The target was a HicB-like antitoxin of toxin-antitoxin system domain-containing protein from Rhodospirillales.

Target sequence: MQKTFPVVIETDEAGGYSAFFPDLPGCAGAGDTVEECYSDATQALVMHLAGMLEDGDPIPDATRLADVVVDDDVQVADLLLVTATVPGRKTRINTTLDSALLAAIDGVTTNRSAFLEDAALAELKRRNSAP

Starting nanobody, numbered sequentially along the chain: QVQLQESGGGLVQAGGSLRLSCAASGSDFSNGEMGWYRQAPGKQREFVAISVRSSTRYAGSVKGRFTISRDNAKNTVYLQMNSLEPEDTAVYYCNVYSLGSEYWGQGTQVTVSA

All structures and binding effects were computed rather than measured, and may be mistaken.

Round 1 made the swap N31→D in the binder's CDR1, where N31 only grazed target A30. Predicted target binding of the mutant was greatly diminished, and the starting design remained the incumbent. The variant could not be placed reliably on the target. An added negative charge may suit this acidic surface poorly, although so faint an original contact explained little.

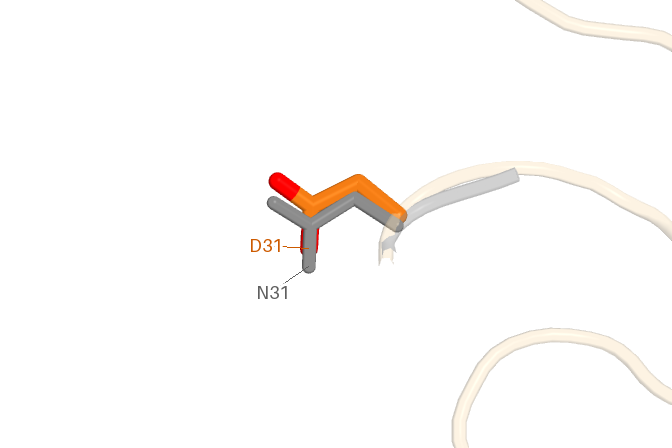
N31→D, with no target residue near enough to draw; close-ups show the old side chain in gray, the new one in orange and target residues in blue. Each close-up shows one of several predicted models, with close polar atoms joined by dashes; the text follows the consensus of the predictions, so the two can differ.

Round 2 combined R53→Y and S54→Y in CDR2. Binder R53 lay against target A30 and formed salt bridges with D12 and D32, while binder S54 hydrogen-bonded to the target's E13 backbone. Predicted affinity was classed as severely compromised. No dependable pose emerged. Losing the salt bridges was a plausible cause, but the swaps were not separated.

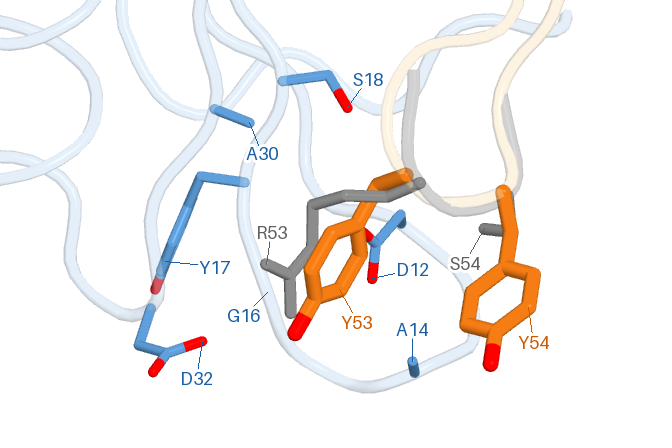
R53→Y and S54→Y with target D12, A30 and D32.

Round 3 tested V52→W in CDR2, where the valine rested on target S18 and bonded to it through its own backbone. The swap was annotated as strongly affinity-reducing in the prediction. The binding mode became uncertain, perhaps because a bulky indole could not fit where the chains approached so closely.

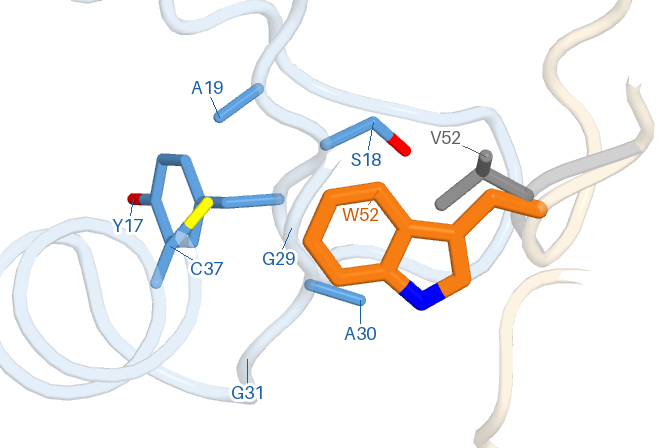
V52→W with target S18, G29 and A30.

Round 4 paired R57→W in CDR2 with Y97→F in CDR3. The arginine had leaned on target F20, and the tyrosine had contacted target A44 and M47, hydrogen-bonding to the A44 backbone. Computationally, this binder bound unfavorably compared with the incumbent. Its pose was unresolved, and the cost could not be assigned to either the lost charge, the added bulk or the missing hydroxyl.

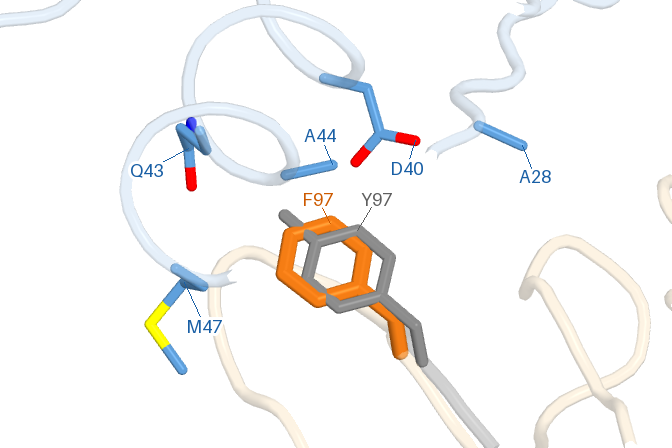
Y97→F with target D40, A44 and M47.

Round 5 introduced G100→L in CDR3, at a glycine that brushed target Q43 and M47. There was reason to expect that the swap made binding weaker. No trustworthy pose was obtained, and the glycine's marginal contacts did not account for the decline.

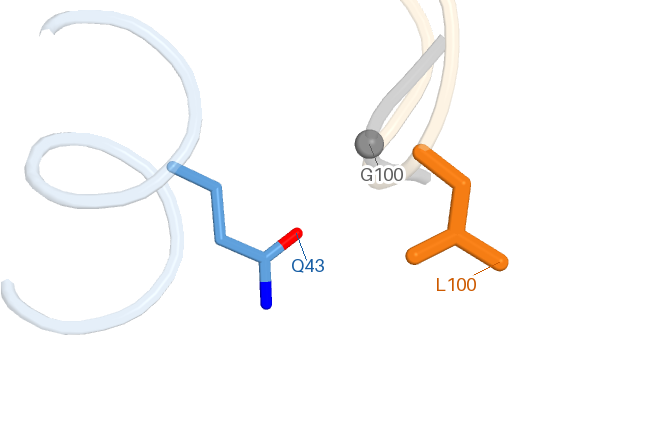
G100→L with target Q43.

Round 6 combined S55→R and R57→H in CDR2. The serine had hydrogen-bonded to target E10, and the arginine had rested on target F20. Predicted target binding of the double mutant was enhanced, and it became the incumbent. Binder R55 formed a salt bridge with target E10 and lay against S18, while binder H57 hydrogen-bonded to the same glutamate and kept the F20 contact. Nearby contacts shifted, with binder R53 losing its salt bridge to target D12 and binder S54 gaining a backbone hydrogen bond there. Fuller engagement of E10 probably helped, though the credit belonged to the pair.

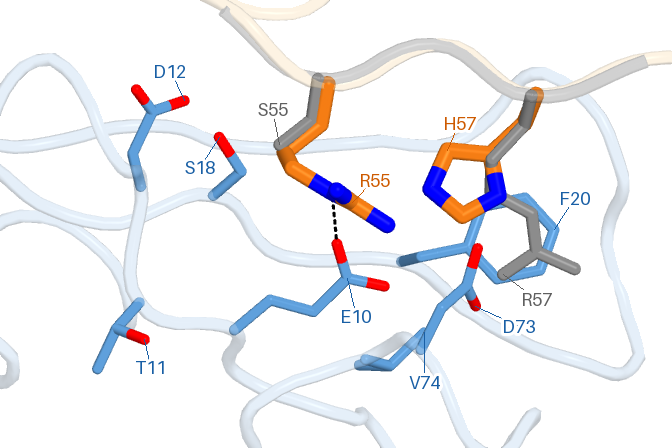
S55→R and R57→H with target E10, S18 and F20.

Round 7 tested R53→I. In the new incumbent, this arginine contacted target A30 and G31, bonded to the G31 backbone and formed a salt bridge with D32. Modelled affinity fell into the severely compromised class. The variant had no reliable pose. Isoleucine offers neither the reach nor the charge of arginine, which suggested that the polar contacts mattered, in keeping with round 2.

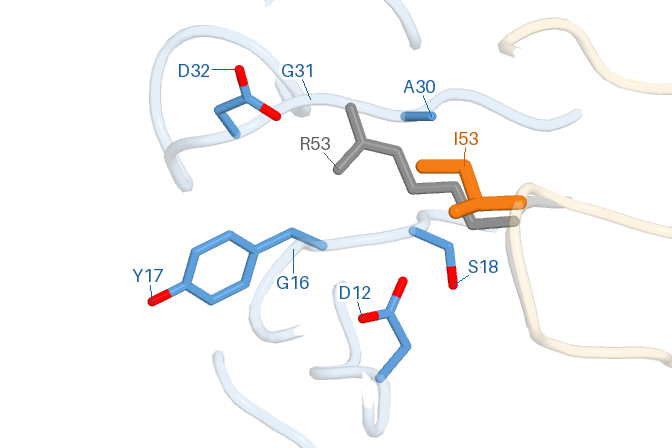
R53→I with target A30, G31 and D32.

Round 8 reversed a charge in CDR1 with E33→K. The glutamate had lain against target A28 and G29 and bonded to the G29 backbone, near target D40. The predicted annotation was affinity-enhancing, and the swap was carried forward. Binder K33 hydrogen-bonded to the backbone of target G26, and binder R53 regained contact with target D12. Relief of the repulsion between the glutamate and D40 was the likely reason.

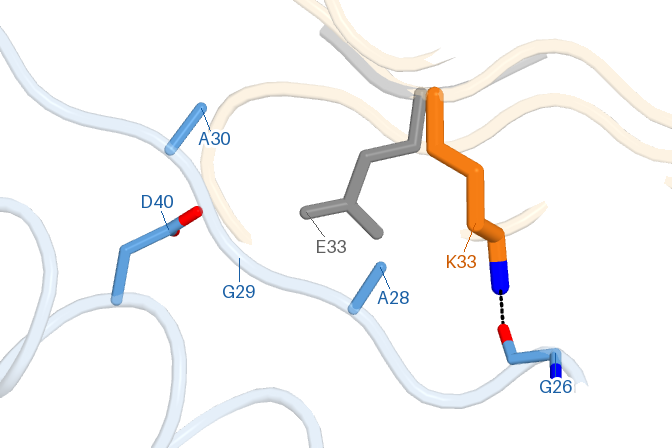
E33→K with target G26, A28, G29 and D40.

Round 9 applied G100→L to the updated incumbent, whose glycine still skimmed target Q43 and M47. Computationally, the variant bound comparably to the incumbent, and it was not adopted. Leucine touched the same residues just as lightly, apparently burying little surface. The contrast with round 5 suggested that the swap's effect depended on the rest of the binder.

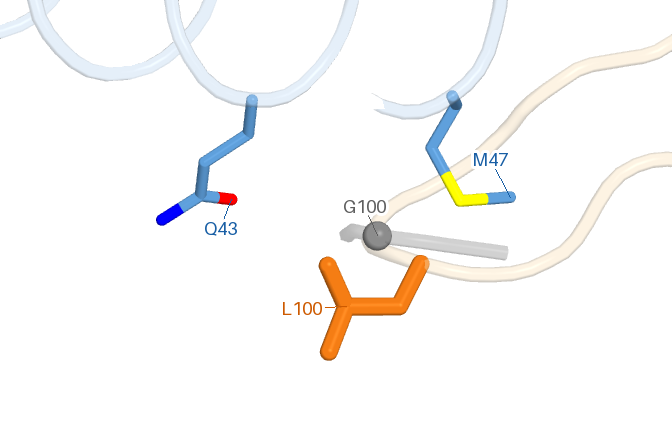
G100→L with target Q43 and M47.

Round 10 tested R55→H. In the incumbent, the arginine formed salt bridges with target E10 and E13 and contacted D12, S18 and F20. The swap was expected to make binding weaker. Histidine touched target E10 and bonded to the T11 backbone but formed no salt bridge, and binder V52 lost its backbone bond to target S18. A shorter, mostly neutral side chain seemed a poorer partner for this acidic patch.

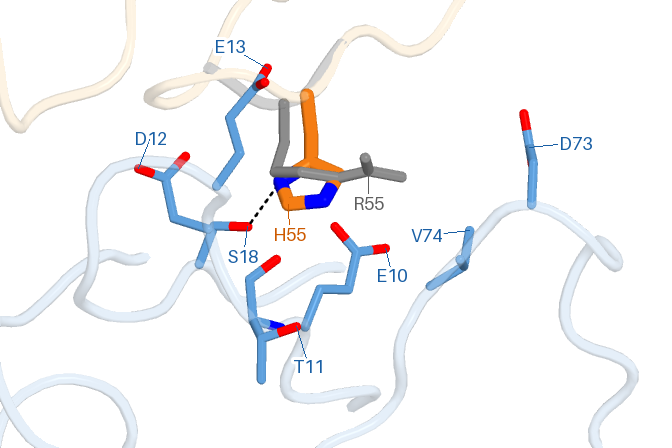
R55→H with target E10, T11, E13 and S18.

Round 11 made the swap V52→L, at a valine that now sat against both target S18 and F20 and retained its backbone bond to S18. Modelled target binding of the mutant was sharply diminished. Leucine contacted target A28, G29 and A30 instead, the backbone bond disappeared, and binder R55 drew away from target D12 and S18. Even one extra carbon appeared enough to disturb the seating of CDR2.

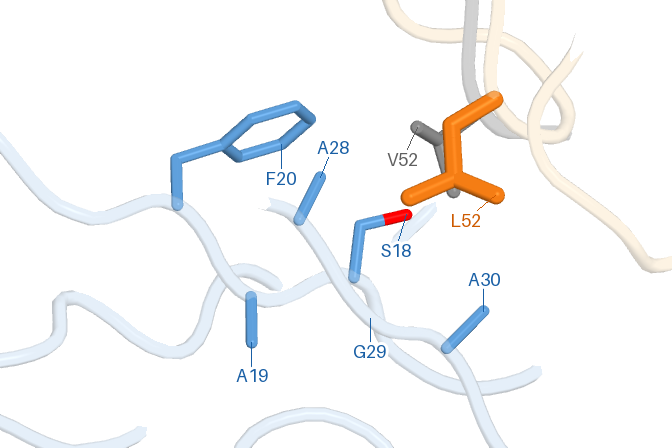
V52→L with target S18, F20, A28, G29 and A30.

Round 12 tried G100→I at the glycine bordering target Q43 and M47. Predicted affinity was classed as essentially unaltered, and the incumbent stood. Isoleucine made no persistent contact with the target, consistent with a peripheral position where hydrophobic bulk had little to gain.

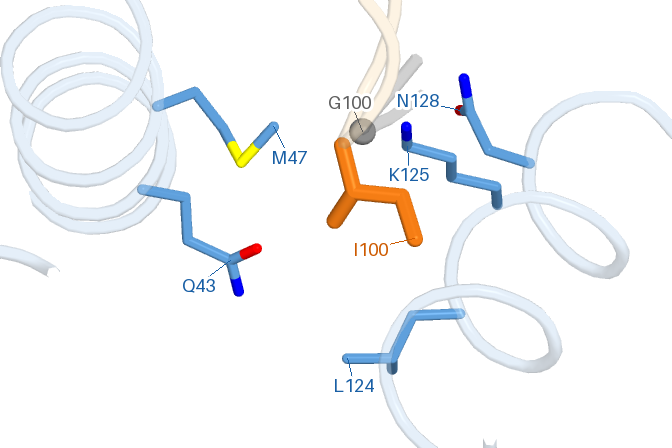
G100→I with target Q43 and M47.

Round 13 introduced Y97→I, where the incumbent's tyrosine lay against the target's helical residues A44 and M47. The swap was annotated as affinity-enhancing in the prediction and joined the incumbent. Isoleucine kept only the M47 contact. A compact, branched side chain may have fitted the helix more easily, and the tyrosine's original hydrogen bond was already absent, but the contacts alone did not explain the gain.

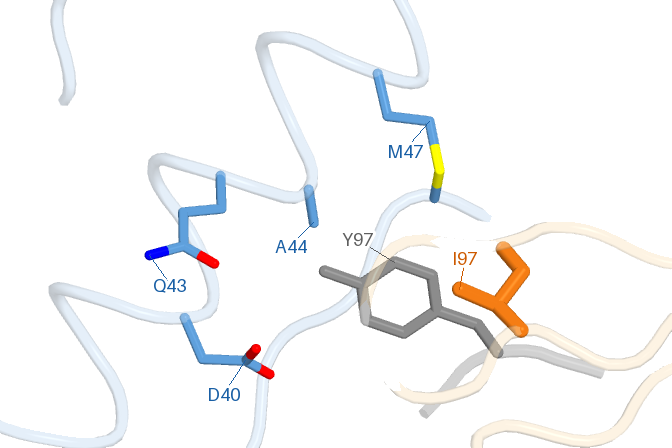
Y97→I with target A44 and M47.

Round 14 combined I50→N and H57→F in CDR2. The isoleucine had contacted target F20 and G26, while the histidine touched target F20 and hydrogen-bonded to E10. Computationally, this binder bound very unfavorably compared with the incumbent. No credible pose was found. Asparagine brought a polar group to a hydrophobic contact, and phenylalanine could not supply the hydrogen bond, so either or both might have been responsible.

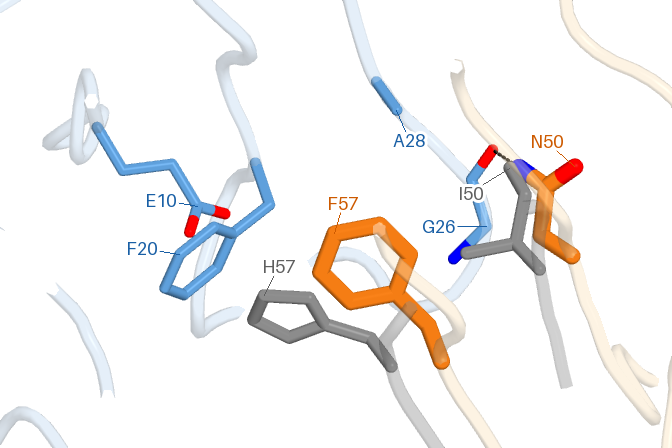
I50→N and H57→F with target E10, F20 and G26.

Round 15 tested R55→V, at the arginine that paired with target E10 and lay across S18 and F20. There was reason to expect much weaker binding. Valine retained only the S18 contact, and binder I50 and V52 both lost touch with target F20. The arginine thus seemed to provide both a complementary charge and support for the neighboring packing.

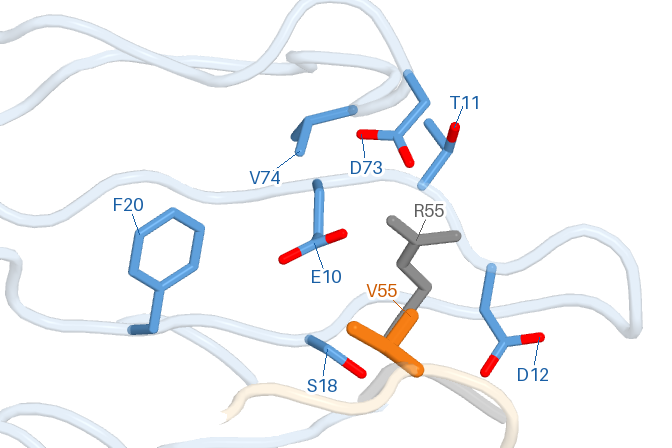
R55→V with target E10, S18 and F20.

Round 16 paired R55→H with I97→L, replacing the arginine that bridged to target E10 and the isoleucine that rested on target M47. Predicted target binding of the double mutant was greatly diminished. Histidine made broad contact, including hydrogen bonds to target S18 and the T11 backbone, but no salt bridge. Leucine scarcely reached M47, and binder S54 lost its backbone bond to target D12. Round 10 pointed to the missing charge as one cause, while the leucine's share remained unknown.

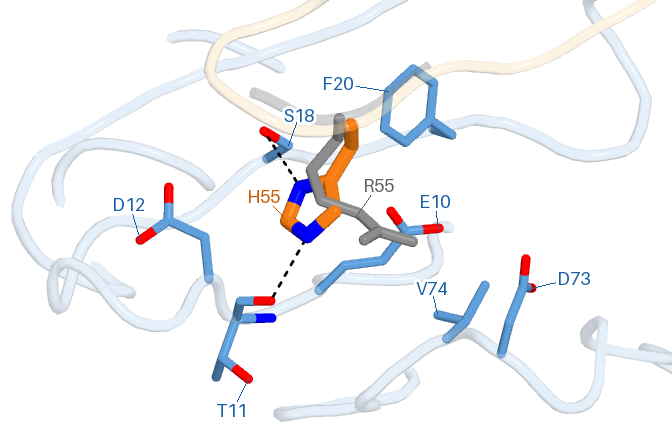
R55→H with target E10, T11, D12, S18 and F20.

Round 17 applied V52→W to the current incumbent, in which the valine still contacted target S18 and F20. The predicted annotation was strongly affinity-reducing. Tryptophan lay against target A30 instead, without the backbone bond to S18. Binder S54 also lost its backbone bond to target D12, and binder H57 its bond to target E10. As in round 3, the large ring probably displaced the loop.

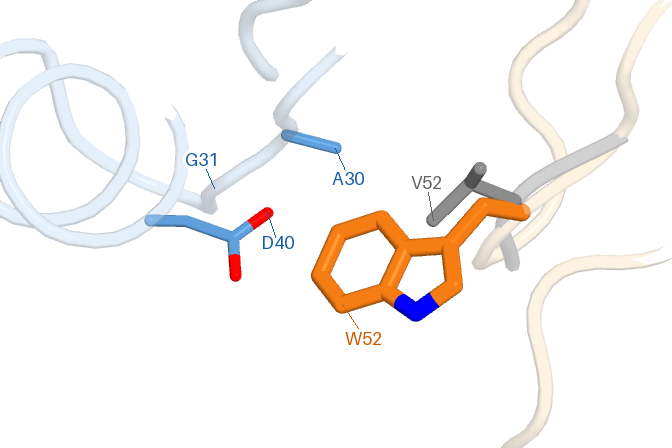
V52→W with target A30, G31 and D40.

Round 18 made the swap V52→S at the same valine, seated against target S18 and F20. Predicted affinity was classed as severely compromised, and the incumbent was retained. The complex could not be modelled with confidence. Serine presumably offered too little nonpolar surface, which, together with the leucine and tryptophan results, implied a narrow requirement for size and shape.

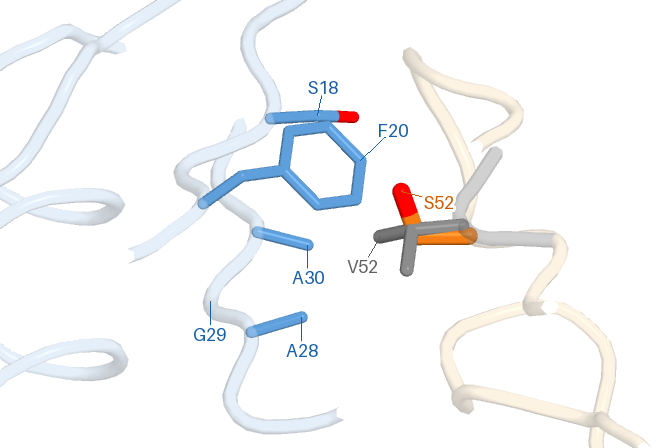
V52→S with target S18, F20 and A28.

The best design overall carried E33→K, S55→R, R57→H and Y97→I. It was predicted to bind far better than the starting nanobody, and its interface was modelled with confidence.

Final sequence: QVQLQESGGGLVQAGGSLRLSCAASGSDFSNGKMGWYRQAPGKQREFVAISVRSRTHYAGSVKGRFTISRDNAKNTVYLQMNSLEPEDTAVYYCNVISLGSEYWGQGTQVTVSA

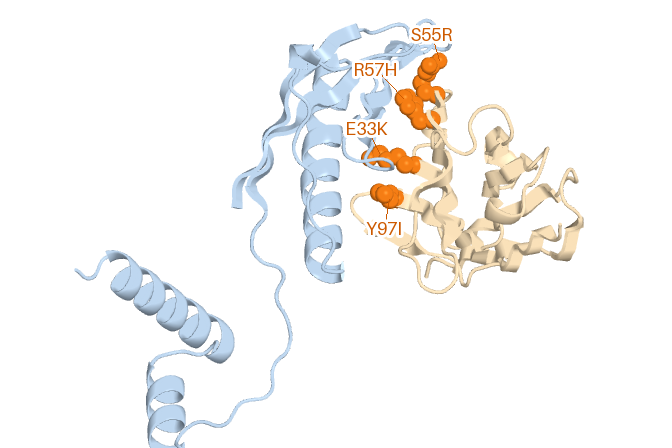
The whole final complex, with the target in pale blue, the binder in pale orange and the side chains that differ from the start as orange spheres.

Taken together, the predictions favored a binder that met the target's acidic residues with positive charge. In the final model, binder R55 paired with target E10, binder R53 with target D32, and binder K33 with target D40. Binder H57, adopted only alongside R55, added a hydrogen bond to E10, and binder S54 bonded to target D12. Amid these polar contacts, the favored design placed modest hydrophobic side chains: V52 against target S18 and F20, I50 against target F20 and G26, and I97 against target M47. Framework residues also took part, with F47 on target P25 and G26, Q44 bonded to target D57 and K63 paired with target D71, although none was varied.

The predictions argued against acidic side chains at binder positions 31 and 33, against giving up the arginines at 53 and 55, and against either enlarging V52 or making it small and polar. Hydrophobic bulk at position 100 brought no benefit. Above all, they favored a closely seated CDR2, with valine at its center and long, positively charged side chains reaching the target's carboxylates.